# Minibinder variants against a Cocleimonas substrate-binding protein

The target was the polar amino acid transport system substrate-binding protein from Cocleimonas.

Target sequence: MKLLLLSFLVIFAMTDAYAKERQLTIVGNFYPPHSYIENDEFKGIDVDTIRTVFKKLGIKPLFKLRPWARALAEVKSGESDAIFPLFKTKERNVFLEYPTEPLSYEKNILVVSGDSKRTAKTIEDIKGWGIGVAAENSYGETFDEYQDIERLEATNNERLVLQLNAKNRIDAIIINELVFDTIVSNYIKTGKIKRANFRKLEYVPNNAPLFIGFSKTSGINHELLAKKFSDAMKQLKEEGVLKNIIVH

Starting minibinder: NAEYKRRDDALQAEFEVEYQQVMDAGRARFAAGVGDWLFQYHSDMMALYERYNRKFEALQEEFKRQ

Co-folded model of the target and the binder:
């Protein structure tokens, strides 16, 4: 009887520890197409990538989206186990452990009409162009500081795509690549545009890596988790699994 | 700090009320067949999150000075 009670208590303790390691609370921002909520479901390329990686690791991600300042405070305090997506900074290294592999990229591209003959390999190749930009957006220091273009502001990215499609006398738009692909896909599906008549230019004004960060204060094994996440990301990229994650 | 926690939770509750309003508006536009419903929904949500990001920052800054 005492030996059975001891074996039952050990099994219970091991089950509880295993369950805790199988579940992580993951806090993010509302940032489509990377992360968002639609019909009470967590969606986005970063959400799907994290799910795929954690499935390989046997971990259940418990997502929540918060205003960014609260999201940061939650991982600082250890209320949440991880945060995404973010740039690495020295300030954040104090309370976050990062994988070696980025989760995604903040990639800003130039897009022209499919009928355009314009090309660009460097920032100097767009000298004198009219470039559509979205209000309140930043596209990286090189583009944002470049003086030899005309910036043609639109309310948002959806308007930019429509203006480019209608050939409203802009030479190109600058836009996040994932956002562009999502808008075009949705507009074809809904009939707002008939077909994708666009061409992405070779020059990429900005392509900065974004990461998941594991809390150093929540009681998780953040060093081991970051390493496992890195190794799983590398393997899934080599297998081509992550190329199949589709923005909807 | 118990007061910080209380005020942070209250601010989160205010956020959640407005969050539900934005969700409901987006669903209504989708159901009505409004062609730009996704753009408006994403725009309203991004604006809401940014507005409350600033409010949480202000709260955090207030308690740093105490």

All structures and outcomes were computed, and none was confirmed by experiment.

## H42Y/S43R

Predicted affinity after H42Y/S43R, both in the binder's second helix, stood above that of the starting design. Tyr42 kept the histidine's contacts with target Phe30 and Pro32 and also reached target Tyr36. Ser43 had lacked a steady partner, whereas Arg43 formed a salt bridge with target Glu158. Either the larger ring or the charge pair could have helped, and both mutations were carried forward.

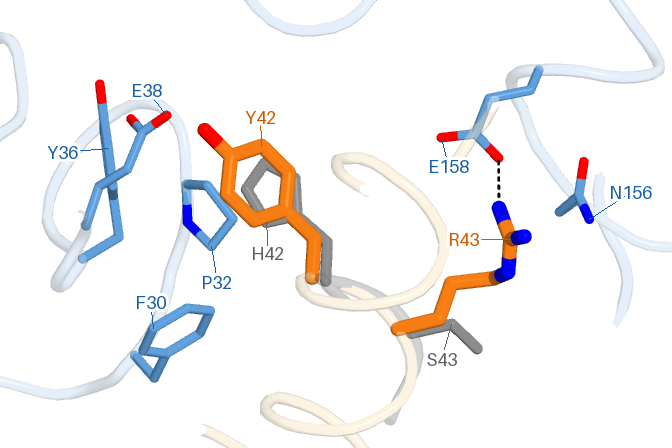
H42Y/S43R beside target Phe30, Pro32, Tyr36 and Glu158, with old side chains gray, new ones orange and target residues blue. The close-ups each come from a single predicted structure, whose polar contacts are dashed; a bond that most other predictions lack is treated as absent in the text.

## D8N/Y52P

Modeling suggested that D8N/Y52P greatly loosened binding relative to the best design so far. Asp8, in the first helix, had formed a salt bridge with target Arg70, and Tyr52, in the second, had rested on target Pro67. The variant could not be placed reliably on the target. Losing the charge or distorting the helix with proline may have been responsible.

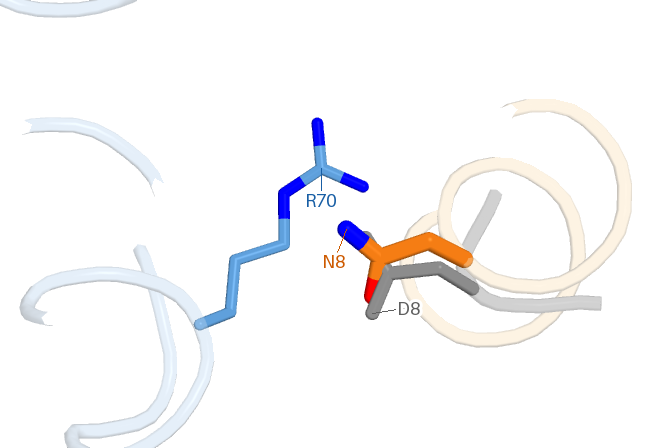
D8N beside target Arg70.

## R27K/N53S

The R27K/N53S variant was predicted to bind better than the best design so far. In the second helix, Ser53 preserved the asparagine's contact with target Trp68 and its hydrogen bond to the backbone of target Ala69, and added contact with target Pro67. In the first, Lys27 only grazed target Asp40, the arginine's salt-bridge partner. A closer fit of the small serine may have outweighed that loss, although the effects were not separated. Both mutations were kept.

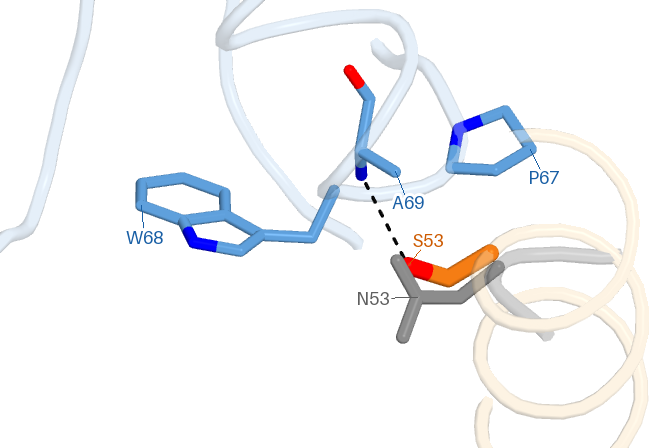
N53S beside target Pro67, Trp68 and Ala69.

## F39Y/R43T

Computed affinity after F39Y/R43T fell far below that of the best design so far. Phe39, early in the binder's second helix, had nestled against target Glu158, Thr182, Ile183, Asn186 and Tyr187. Tyr39 met only target Asn156 and Glu158, perhaps because the former site could not accommodate its hydroxyl. Thr43 lost the salt bridge to target Glu158, and the binder shifted on the target.

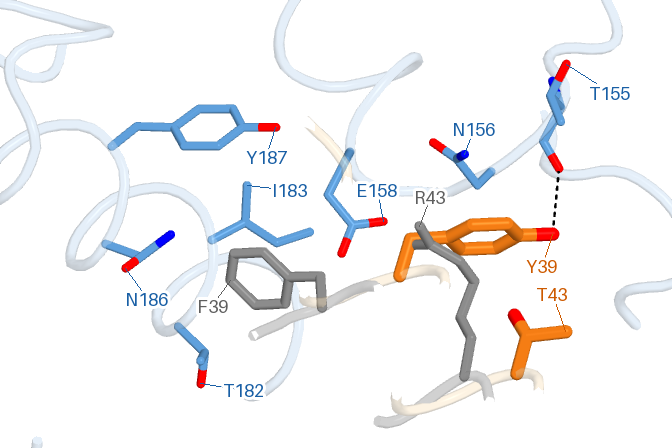
F39Y/R43T with target Asn156, Glu158, Ile183 and Tyr187.

## Y49K/S53F

Modeling indicated that Y49K/S53F weakened binding sharply compared with the best design so far. Tyr49, midway along the second helix, had spanned target Phe30, Leu65, Arg66 and Pro67. No dependable arrangement of the new complex emerged. Lysine plausibly suited this largely nonpolar patch poorly, while phenylalanine may have been too bulky where Ser53 had approached the target backbone.

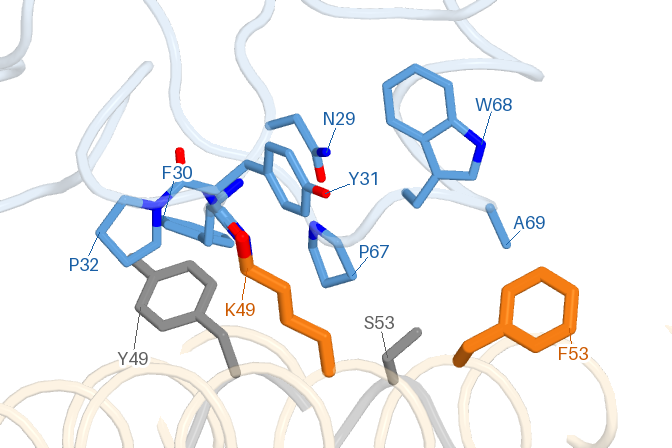
Y49K/S53F with target Phe30, Pro67, Trp68 and Ala69.

## R43S/Y49Q

The R43S/Y49Q variant was expected to bind far worse than the best design so far. Ser43 gave up the arginine's contacts with target Asn156 and Glu158, and Gln49 retained only target Pro67 among the tyrosine's partners. New contacts from the binder's Gln12 and Tyr19 apparently could not offset the combined loss of a charge pair and a broad aromatic surface.

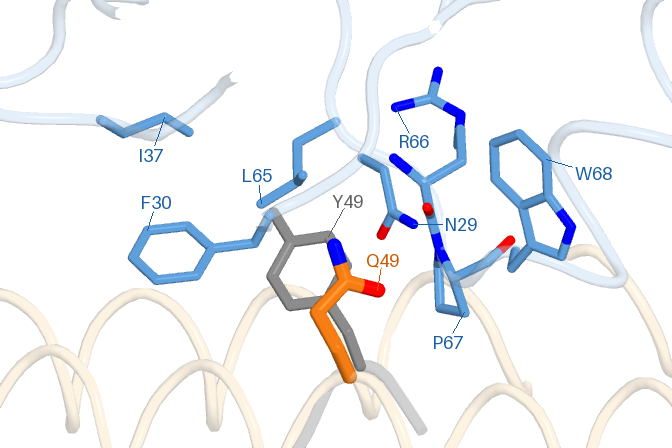
Y49Q with target Phe30, Leu65, Arg66 and Pro67.

## M46K/Y52F

Predicted affinity after M46K/Y52F, both in the second helix, stood far below that of the best design so far. Met46 had lain against target Phe30, Tyr31 and Pro32, whereas Lys46 merely brushed the first of these. Phe52 touched target Pro67 as the tyrosine had. The contacts thus pointed to the charge on a hydrophobic patch as the likelier cause, though neither mutation was tested alone.

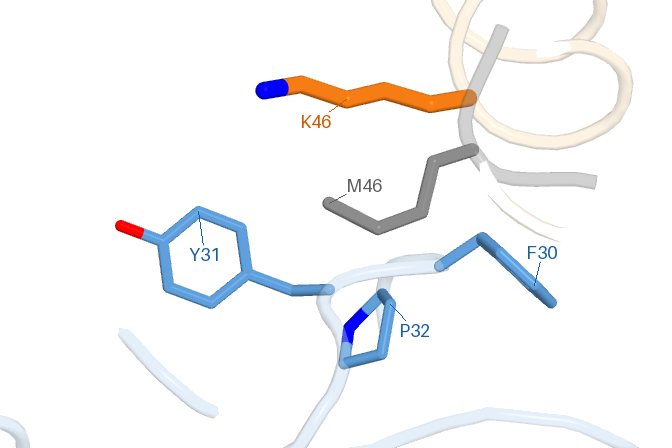
M46K beside target Phe30, Tyr31 and Pro32.

## Y49L/S53Y

The calculations suggested that Y49L/S53Y bound much more loosely than the best design so far. They gave no trustworthy placement from which to read new contacts. Leucine, although hydrophobic, may have lacked the reach of Tyr49 between target Phe30 and Pro67, and a ring in place of Ser53 may have crowded target Trp68 and Ala69.

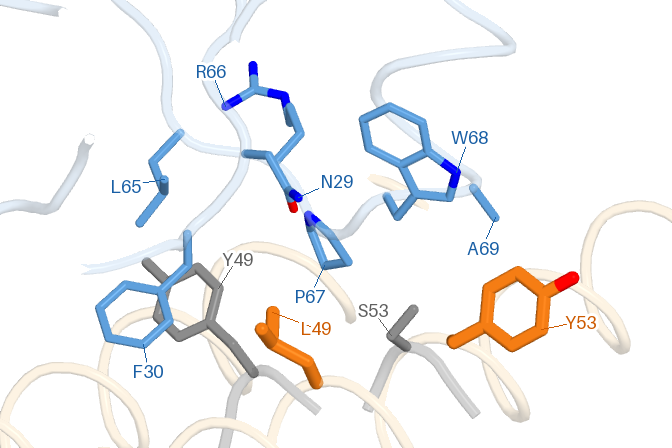
Y49L/S53Y with target Phe30, Leu65, Pro67 and Trp68.

## D36Y/Y42L

The D36Y/Y42L variant was predicted to bind about as well as the best design so far. Asp36, in the binder's loop, had made a hydrogen bond to target Tyr187 and a salt bridge with target Lys192, while its replacement only skimmed target Asn186. Leu42 lost a hydrogen bond to target Glu38 but still covered target Phe30, Pro32 and Tyr36. This suggested that the nonpolar packing mattered more than those polar links. Neither mutation was adopted.

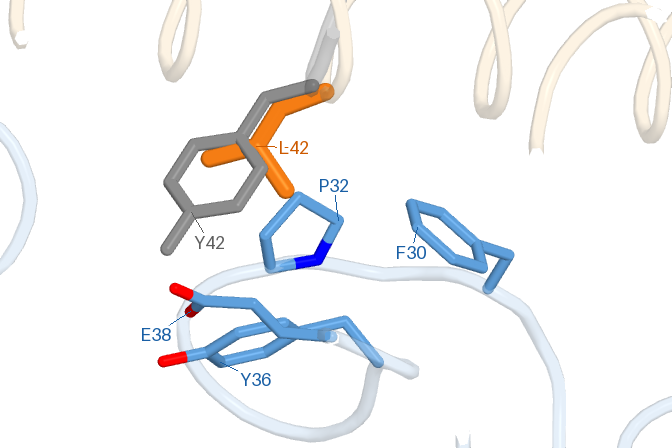
Y42L with target Phe30, Pro32, Tyr36 and Glu38.

## F39P/Y41E

Modeled affinity after F39P/Y41E lay below that of the best design so far. Of the phenylalanine's partners, Pro39 kept only target Glu158. Nearby in the second helix, Tyr41 had leaned on target Phe30 and hydrogen-bonded to the backbone of target Ile37, but Glu41 found no lasting contact. Removing both rings probably left less nonpolar surface buried.

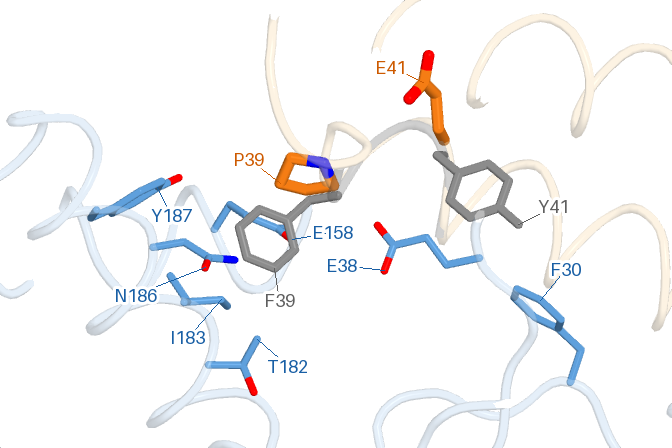
F39P/Y41E with target Phe30, Glu158, Ile183 and Tyr187.

## S53N/Q60E

The modeled complex suggested that S53N/Q60E loosened binding relative to the best design so far. Restoring Asn53 removed that position's contact with target Pro67. Near the end of the second helix, Glu60 lost the glutamine's hydrogen bond to the backbone of target Ala69 and scarcely reached target Lys76. Glutamate's inability to donate a side-chain hydrogen bond may have contributed.

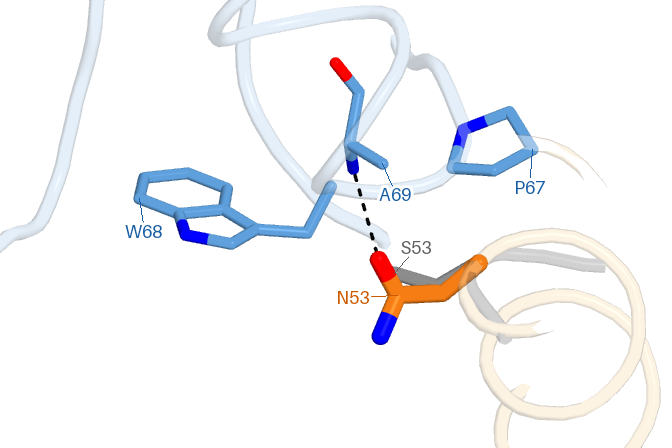
S53N beside target Pro67, Trp68 and Ala69.

## S53D/Q60E

The S53D/Q60E variant was computed to bind far worse than the best design so far. Asp53 hydrogen-bonded to the backbone of target Trp68 and Ala69 but lost target Pro67, and Glu60 had no steady partner. Because this variant differed from the preceding one only at position 53, aspartate appeared less suitable than asparagine, possibly owing to the cost of partly burying a charge.

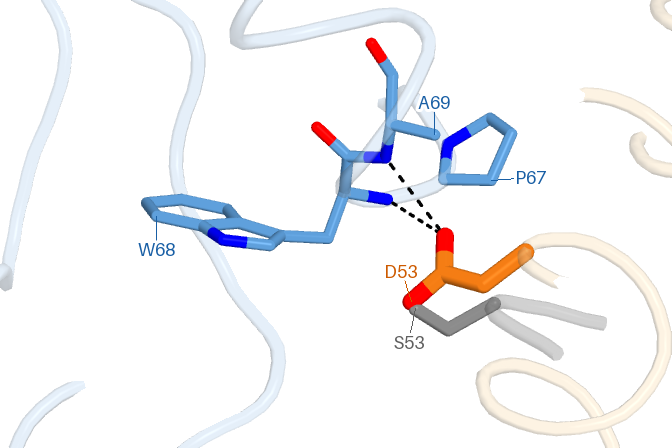
S53D beside target Pro67, Trp68 and Ala69.

## Y49N/S53T

Expected affinity after Y49N/S53T stood far below that of the best design so far. The short Asn49 made only glancing contacts across the patch that tyrosine had filled. Thr53 stayed against target Trp68 and Ala69 but no longer met target Pro67. The missing ring offered a likely explanation, although threonine's extra methyl group could also have interfered.

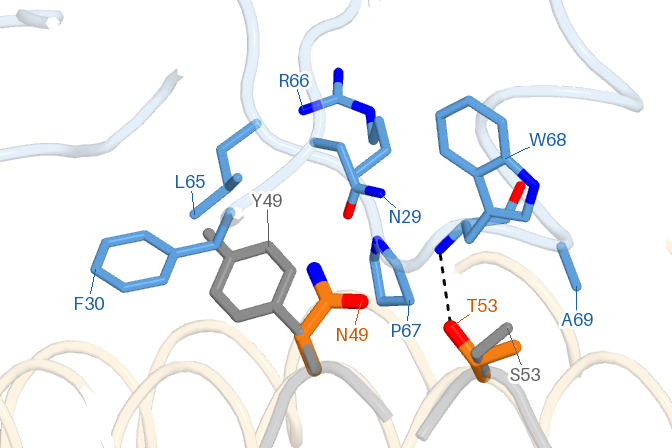
Y49N/S53T with target Phe30, Pro67, Trp68 and Ala69.

## F39Y/Y42I

In the modeled complex, F39Y/Y42I weakened binding compared with the best design so far. Tyr39 again lost the target helix bearing Ile183 and Tyr187, consistent with a poor fit for the hydroxyl. Ile42 held target Phe30 and Pro32 but not target Tyr36 or Glu38. The salt bridge from the binder's Arg43 also disappeared.

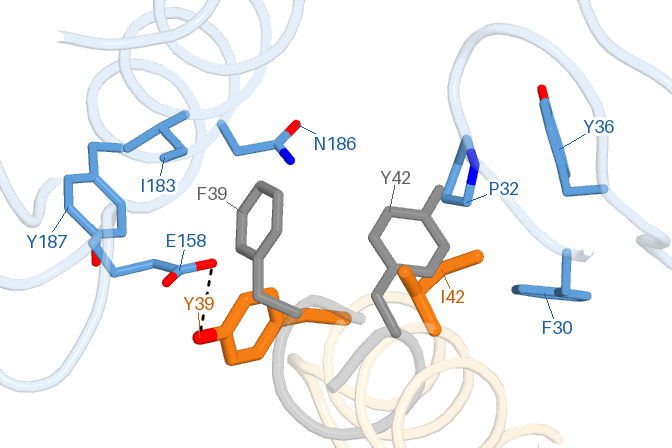
F39Y/Y42I with target Phe30, Pro32, Tyr36, Glu158 and Tyr187.

## Y19Q/F30K

The Y19Q/F30K variant was predicted to bind better than the best design so far. Both positions lay in the first helix, at the margin of the interface. Gln19, like the tyrosine, hardly touched target Ile37. The binder's own Phe30 had made no steady contact, and Lys30 only grazed target Asn39. These contacts did not explain the gain. Both mutations were kept.

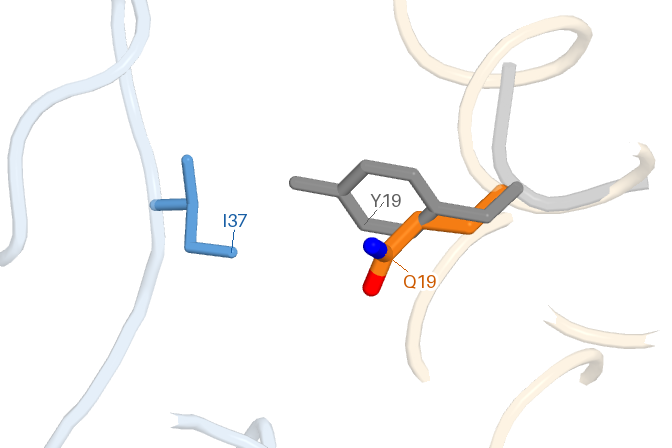
Y19Q beside target Ile37.

## Y19Q/R27K/F30K/H42Y/S43R/N53S

The best design overall combined these six mutations. Its interface was modeled with confidence, and its predicted binding was far better than that of the starting design.

Final sequence: NAEYKRRDDALQAEFEVEQQQVMDAGKARKAAGVGDWLFQYYRDMMALYERYSRKFEALQEEFKRQ

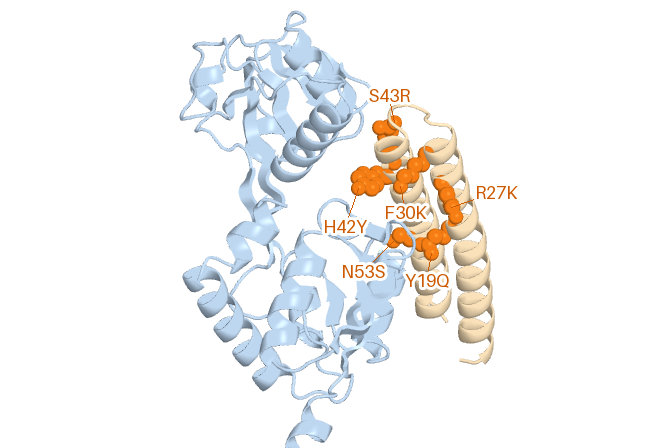
The final complex, with the target pale blue, the binder pale orange and side chains that differ from the start as orange spheres.

The predictions favored a binder whose second helix laid nonpolar side chains over target Phe30, Pro32 and Pro67. Tyr49 appeared central, since every variant replacing it fared far worse, though always alongside another mutation. The binder's Phe15, Tyr41, Met45, Met46, Tyr52 and Phe56 completed this surface, together with a residue at position 42 that reached target Tyr36, as tyrosine and leucine did.

At one end, the favored designs set Phe39 against target Ile183 and Tyr187 and paired Arg43 with target Glu158. At the other, they placed a small, neutral Ser53 and the amide of Gln60 against the target backbone around Ala69, with Asp8 opposite target Arg70. As far as paired mutations could show, the features to avoid were a hydroxyl on the binder's ring at 39, a short side chain at 43, charge at 41, 46, 49 or 60, bulk or charge at 53, and proline within the second helix.